# Designing a minibinder against a Chitinophaga ECF sigma factor

The target, an ECF-subfamily RNA polymerase sigma-70 factor from Chitinophaga: MTKAEFLDHTMPHQGIIYKVVNIYAEYKEDKEDLLQEIWLQLWLSFPRFKFQSKVSTWMYQVALNTALTHIRKSATRDKHFKVVASMQHIDDNSERAEQERLLWDMIRSLKQAEKALILLYIEGISYREIAEITGESEGNVGVKLNRIKQKMKKDLITSAKIQQ

The starting design, an 86-residue minibinder: SDLEGMSPEERRRELARRKRSQYAIHVDQDAFIARVLIDLVNDRKGDEGDGDEVEDNQRTKTNILLSFLRNHAKKKEEVAEKRAAL

Here is the predicted structure of the unmutated complex.
């Protein structure tokens, strides 16, 4: 098994990695770290991938599991570090930056499993494939997605009605 | 500088990948949020309230979506201008 073989199978789907990174990491350094870790885990897992599922399904499984582990480790040891880093990033401003932050805060307030579900759903992945990726039943996927969407609609309306 | 990985070829490739990755990450992030907002605005199933509340809430969501799409279009123009300048 070679690097060329690995890249040939995975590079057409590399967008998966960036989408997972965007959901689970907020700051540039965290995104770069998670990106590297996901590629490493894909490489280490590739020899055991038996092609019994789509390459994209396998890549989602590896990326999401890696992100969850990464988040747990970061939350435990990096609290003080993140405070310092955020103080050095004074965004310029204004309405756009604040709106974008509020919308991302809505996504980030979801539980980690909920983030995975909404990501996969928005990407157009069927409930059956989402169930395969996450290890949940297809019925549970549907129920949870409806619940997540209703929560997000309510949060969106509430945020708009609370001026600022 | 960009050529710090002279000794190991893999380091150079990794740094180039990181640069592309940061650019792609930024663009993907805005596109993902737009897709979420579009889905929330279009999904009327389970909306709460009477007809007037439902329509008022729909107008609120639509205004948020339009504001975000306007900003997203500006960001895409800025990215395109930087690419053309290179």
């Amino acid at each position: 098994m070679t690097k060329a073989e690995f890249l040939d199978h995975t590079m057409p789907h590399q967008g998966i990695i960036y989408k997972v990174v965007n959901i689970y990491a907020e700051y540039k350094e965290d995104k770069e770290d998670l990106l590297q870790e996901i590629w490493l885990q894909l490489w280490l897992s590739f020899p055991r991938f038996k092609f019994q599922s789509k390459v994209s399904t396998w890549m989602y499984q590896v990326a999401l599991n890696t992100a969850l582990t990464h988040i747990r480790k970061s939350a435990t040891r990096d609290k003080h570090f993140k405070v310092v880093a955020s103080m050095q990033h004074i965004d310029d401003n204004s309405e756009r930056a604040e709106q974008e932050r509020l919308l991302w805060d809505m996504i980030r307030s979801l539980k980690q499993a909920e983030k995975a579900l909404i990501l996969l759903y928005i990407e157009g992945i069927s409930y059956r494939e989402i169930a395969e990726i996450t290890g949940e039943s297809e019925g549970n996927v549907g129920v949870k997605l409806n619940r997540i969407k209703q929560k997000m609609k309510k949060d969106l309306i509430t945020s708009a009605k609370i001026q600022q | 500088s960009d050529l710090e990985g002279m000794s190991p070829e893999e380091r150079r490739r990794e740094l180039a990948r990181r640069k592309r990755s940061q650019y792609a990450i930024h663009v993907d992030q805005d596109a993902f949020i737009a897709r979420v907002l579009i889905d929330l605005v279009n999904d009327r199933k389970g909306d709460e309230g009477d007809g007037d509340e439902v329509e008022d809430n729909q107008r609120t969501k639509t205004n948020i979506l339009l504001s975000f799409l306007r900003n997203h279009a500006k960001k895409k123009e800025e990215v395109a201008e930087k690419r053309a300048a290179l």

The site centers on a hydrophobic patch formed by the target's L103, W104, I107, L119 and I122. Around it lie the target's Y18 and N22, its acidic E100, and a helix that presents the basic K149 and K153 alongside M152, L156 and I157. The binder lays its first helix across the patch, reaches the lysines with an acidic loop, and adds contacts from a second helix.

All structures and binding changes here come from a prediction model, and none was measured in the lab. Each variant is made from the best design so far, called the baseline, and compared with it. Mutations are always in the binder.

1. F68Y sharply reduces predicted binding. In the baseline, F68 reaches from the second helix to rest against the target's E100 and L103, while the variant has no reliable bound structure. Tyrosine adds only a hydroxyl, so this spot may lack the room or the hydrogen-bond partner that the group needs.

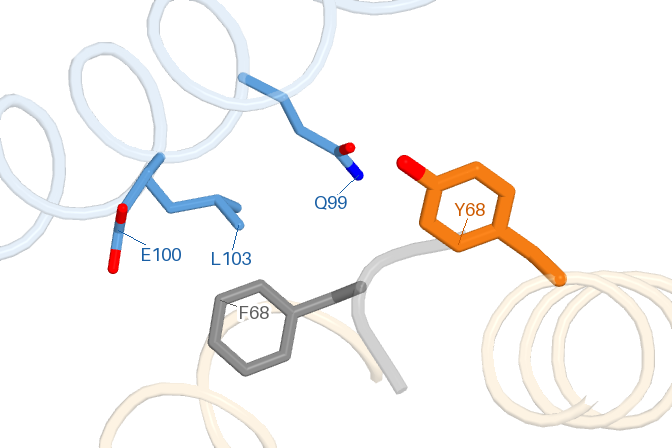
F68Y overlaid on the baseline pose, with the old side chain in gray, the new one in orange, and target residues Q99, E100 and L103 in blue. Throughout, dashed lines are the polar contacts of just the one model drawn; the discussion ignores those that don't recur across predictions.

2. With R44A, predicted binding is reduced. R44 sits in the binder's loop and only grazes the target's K153, yet the alanine variant cannot be placed with confidence. So slight a contact does not explain the loss, though the arginine might help the acidic loop hold its shape.

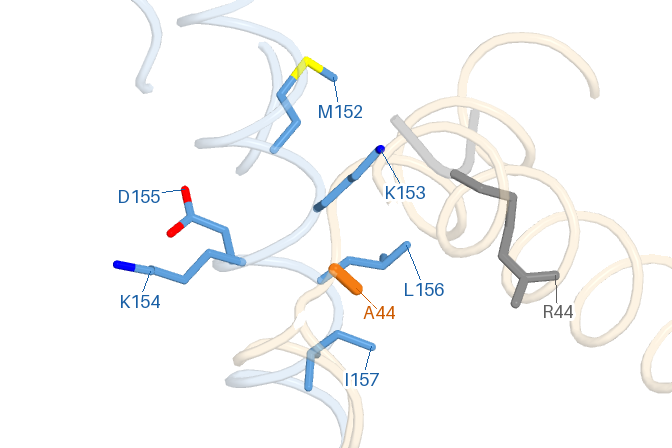
R44A overlaid on the baseline pose, beside the target stretch from M152 to I157.

3. L40W greatly reduces predicted binding. Near the end of the first helix, L40 nestles against the target's M152, K149 and K153, where the long carbon stems of the lysines can act as hydrophobic surface. Tryptophan yields no dependable pose, probably because its rigid double ring is too large for the space.

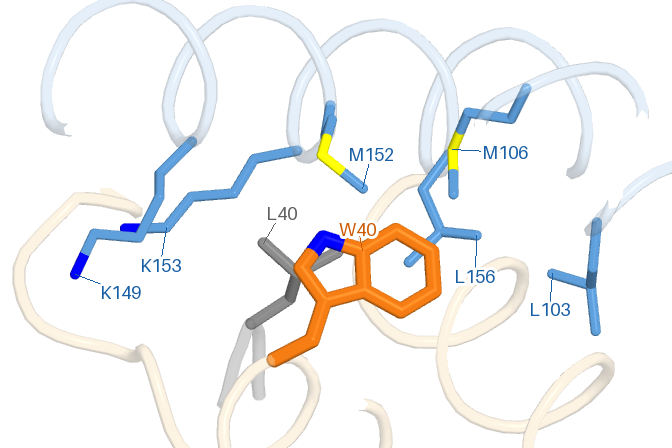
L40W overlaid on the baseline pose, among target residues K149, M152, K153 and L156.

4. I33L improves predicted binding and becomes the baseline. Both side chains lie against the target's L103 and W104 from the first helix. Elsewhere, the binder's D28 gains contact with target Y18, a salt bridge to K19 and a hydrogen bond to N22, while binder E10 loses its salt bridge to target K3. Leucine branches farther from the backbone than isoleucine and suits a helix better, which may let this stretch settle more comfortably.

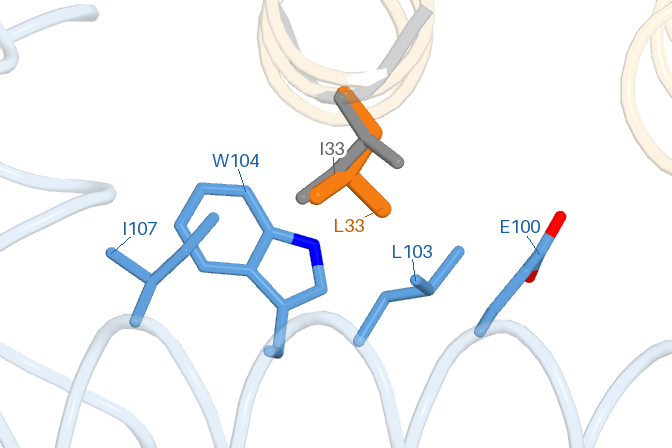
I33L beside target residues E100, L103, W104 and I107.

5. Q29I leaves predicted binding much reduced. Q29, in the first helix, touches the target's N22 and W104 and hydrogen-bonds to its K31. With isoleucine, no convincing complex forms. A nonpolar side chain that branches at the beta carbon, next to the backbone, may be a poor substitute for flexible glutamine at this partly polar edge.

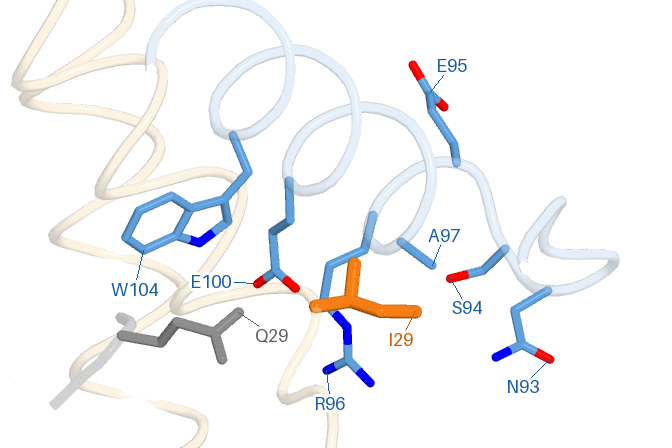
Q29I overlaid on the baseline pose, with target residues including R96, E100 and W104.

6. Q29N+L37P strongly reduces predicted binding. The variant has no reliable pose, whereas the baseline sets Q29 against the target's N22, K31 and W104, and L37 against its L103 and L156. Asparagine shortens the amide's reach, and proline removes a hydrophobic side chain while potentially kinking the first helix. Either could be responsible.

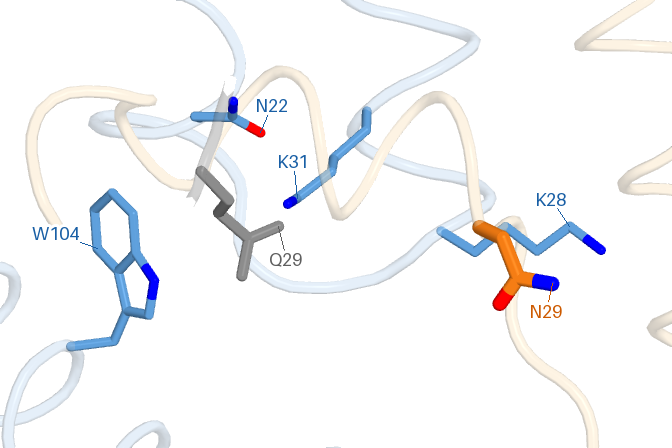
Q29N overlaid on the baseline pose, near target residues N22, K28, K31 and W104.

7. For Q22I+F32P, predicted binding is greatly reduced. In the first helix, Q22 touches the target's K28 and hydrogen-bonds to its E32, while binder F32 fits among target I23, W104, I107, L119 and I122. The variant's placement is uncertain. Replacing a well-packed ring with a helix breaker is a likely cause, but isoleucine also cannot make glutamine's hydrogen bond, and the effects are not separated.

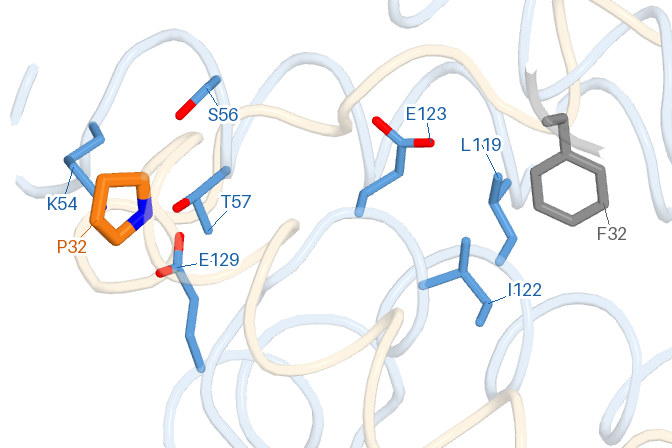
F32P overlaid on the baseline pose, with target residues including L119, I122 and E123.

8. V36Y brings a large reduction in predicted binding. V36 points from the first helix toward the target's I107 and I122, and the tyrosine variant finds no well-defined position. The surfaces probably approach too closely here to admit a long aromatic side chain.

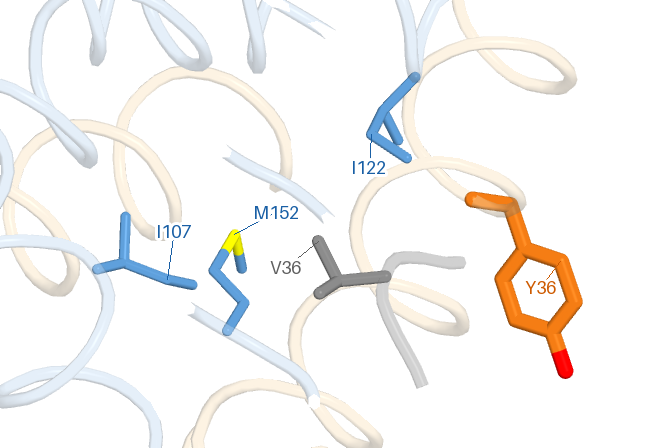
V36Y overlaid on the baseline pose, facing target residues I107, I122 and M152.

9. L40A reduces predicted binding steeply. Alanine has little of leucine's reach toward the target's K149, M152 and K153, and no trustworthy complex emerges. Together with L40W, this suggests a size preference: tryptophan overfills the space and alanine leaves too much of it empty.

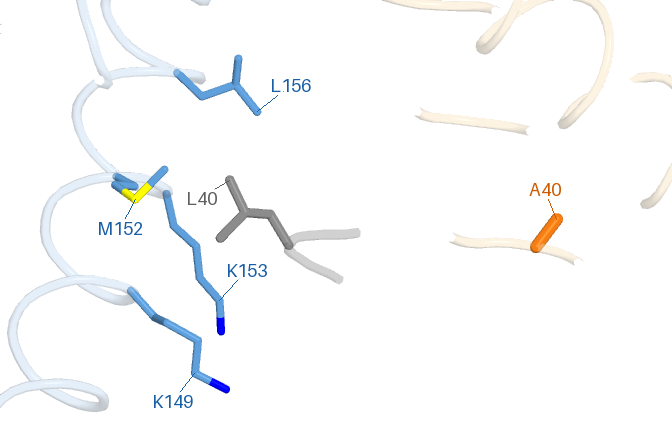
L40A overlaid on the baseline pose, among target residues K149, M152, K153 and L156.

10. With K75L+E78T, predicted binding is improved, and both mutations join I33L in the baseline. In the second helix, K75 gives up a salt bridge to the target's E100 and E78 a faint contact with its R96. Neither replacement touches the target steadily at this stage. Binder F68 gains contact with target Q99, and binder R17 pairs with target E32, although binder E14 also moves near that like charge. Binder Q29 loses its hydrogen bond to target K31, and the second helix loses some packing on target I157 and A160. These mixed changes do not clearly explain the gain, and neither mutation can be credited alone.

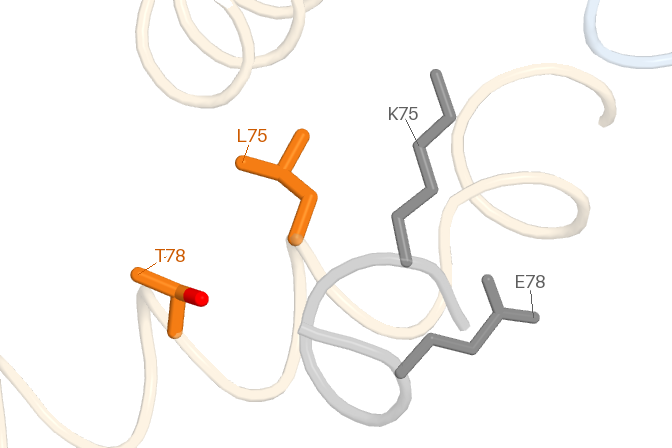
K75L+E78T with the previous binder overlaid on the new pose, and no target residue near enough to draw.

11. L33F+F68L sharply reduces predicted binding. The baseline meets the target's L103 from both helices, with L33 also touching target W104 and F68 touching target Q99. Swapping the two side chains leaves no reliable pose. The ring may crowd position 33, or leucine may underfill position 68, or both.

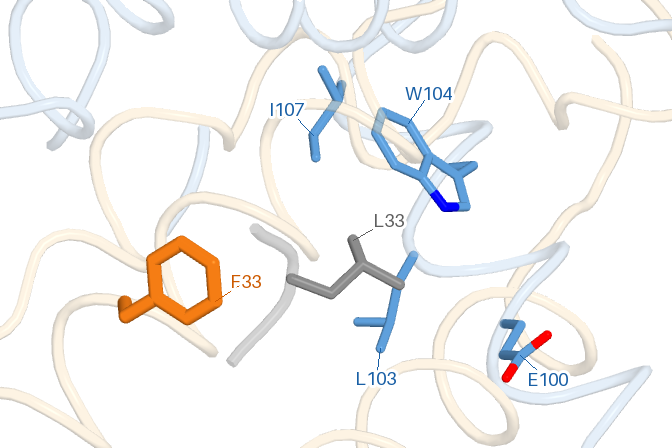
L33F overlaid on the baseline pose, beside target residues E100, L103, W104 and I107.

12. L33A leaves predicted binding essentially unchanged, so the baseline keeps leucine. Alanine still contacts the target's L103 and W104. Binder Q29 regains its hydrogen bond to target K31 and binder I25 picks up target V21, while binder F32 and F68 lose target I107 and Q99, respectively. Leucine and alanine both favor helices and lack isoleucine's beta branch, so backbone fit may matter more than bulk here.

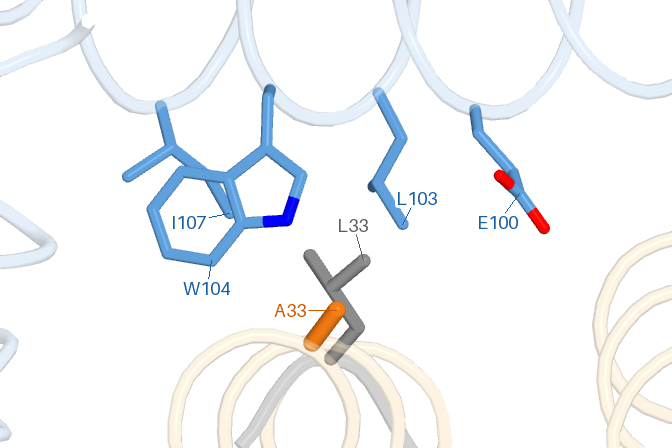
L33A beside target residues E100, L103, W104 and I107.

13. With Q29V, predicted binding is strongly reduced. Q29 rests on the target's N22 and W104, and valine gives no dependable complex. This baseline already lacks the hydrogen bond to target K31, so losing that bond cannot be the explanation. As with Q29I, beta branching or the loss of a long polar side chain is a more plausible cause.

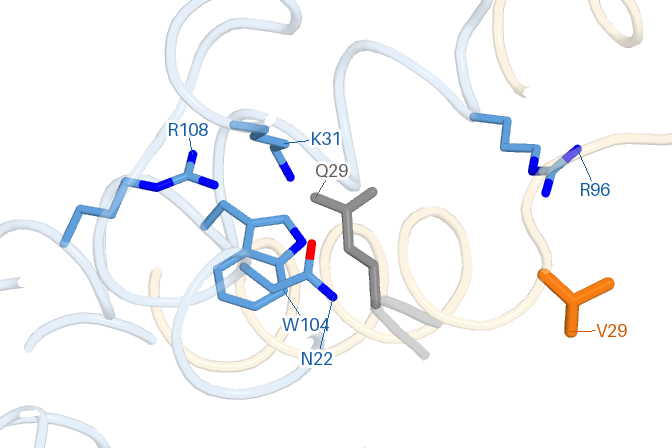
Q29V overlaid on the baseline pose, near target residues N22, K31, R96, W104 and R108.

14. Q29V+D43Q greatly reduces predicted binding. Besides changing the residue that meets target N22 and W104, it neutralizes the loop's D43, which forms salt bridges with the target's K149 and K153 and a backbone hydrogen bond to K153. The variant cannot be placed reliably. Losing the charge may hurt, but Q29V alone is so damaging that the cost of D43Q remains unknown.

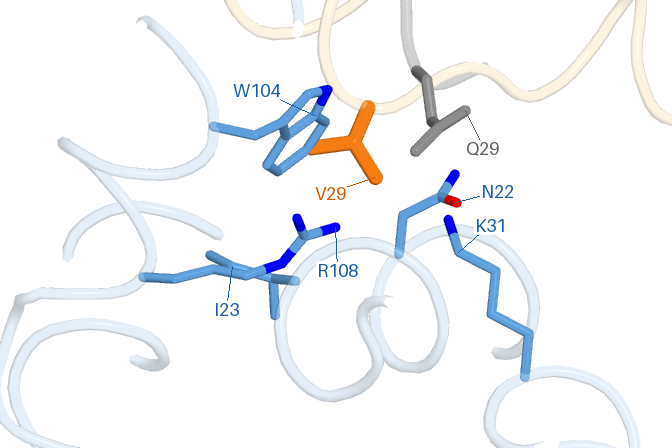
Q29V overlaid on the baseline pose, near target residues N22, I23, K31, W104 and R108.

15. D30S greatly improves predicted binding and is added to the baseline. D30, in the first helix, forms a salt bridge with the target's R96 but also sits close to its negatively charged E100. Serine only brushes E100, and relief from the repulsion probably outweighs the lost bridge. Binder S21 gains a hydrogen bond to target Q14, and binder Y23 and H26 settle against I90 in a target loop. Binder R17 gives up its bridge to target E32, binder E14 moves away from that same charge, and binder Q22 leaves target K28.

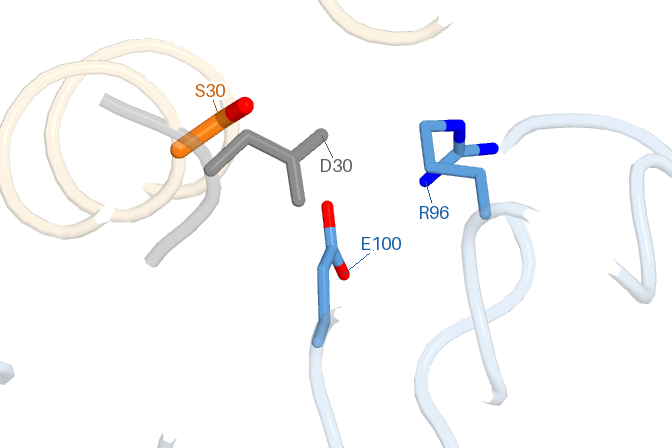
D30S beside target residues R96 and E100.

16. H26N+R35Y reduces predicted binding by a wide margin. In the first helix, H26 touches the target's I90 and hydrogen-bonds to its E100, whereas asparagine makes no lasting contact. R35 forms a salt bridge with the target's E123, which tyrosine trades for packing against I122. The binder shifts, picking up contacts with target N22, I23 and E100, but its S21, Y23 and D28 lose their links to target Q14, I90 and K19. The original polar contacts may keep the helix aligned, though neither mutation is tested alone.

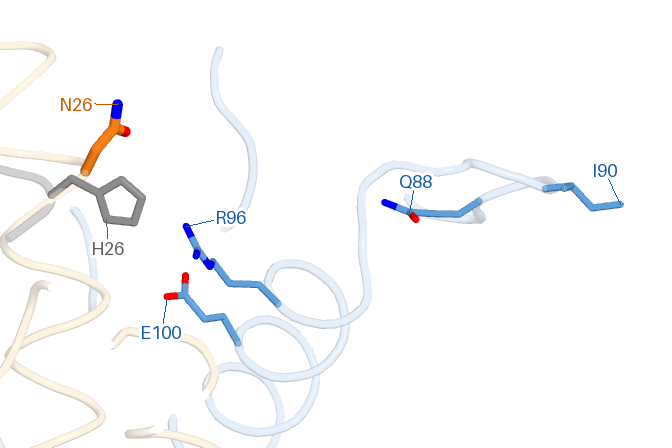
H26N near target residues Q88, I90, R96 and E100.

The best design is variant 15, which carries D30S+I33L+K75L+E78T. Its predicted binding is greatly improved over the start, and its interface is modelled with confidence.

Its sequence: SDLEGMSPEERRRELARRKRSQYAIHVDQSAFLARVLIDLVNDRKGDEGDGDEVEDNQRTKTNILLSFLRNHAKLKETVAEKRAAL

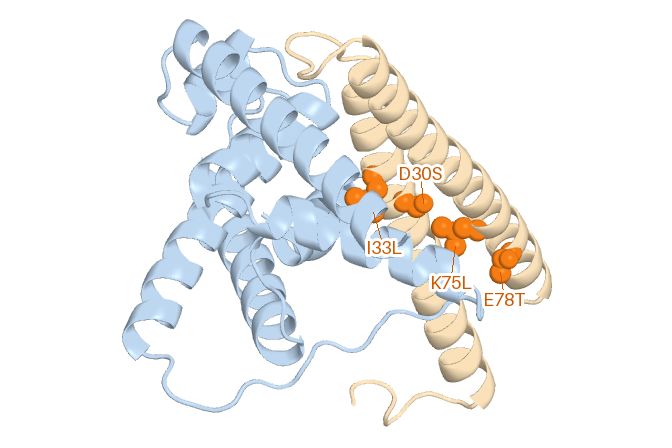
The final complex, with the target in pale blue, the binder in pale orange and the side chains that differ from the start as orange spheres.

Against this target, the predictions favor a closely fitted hydrophobic core. The binder's F32, L33, V36 and L37 cover the patch around target L103, W104 and I122, with F68 joining from the second helix. Leucine or alanine serves at position 33, compact valine at 36 and phenylalanine at 68. Position 40 favors a leucine-sized side chain against target M152 and the neighboring lysines.

Around that core, the predictions favor glutamine at binder position 29 and a small neutral residue such as serine at 30, next to target E100. In the final model, binder D39, D43 and D47 pair with the target's K149 or K153, binder D28 with target K19, and binder R35 with target E123, while binder H26 touches target I90 and E100. Binder L75 and T78 now reach target R96 and D91. Most of these edge contacts are not tested individually, and the loop's R44 is preferred to alanine despite making little contact.

The changes to avoid, according to the predictions, are a negative charge at 30, beta-branched hydrophobic residues at 29, large aromatics at 36 or 40, alanine at 40, an added hydroxyl at 68, and probably proline within the first helix.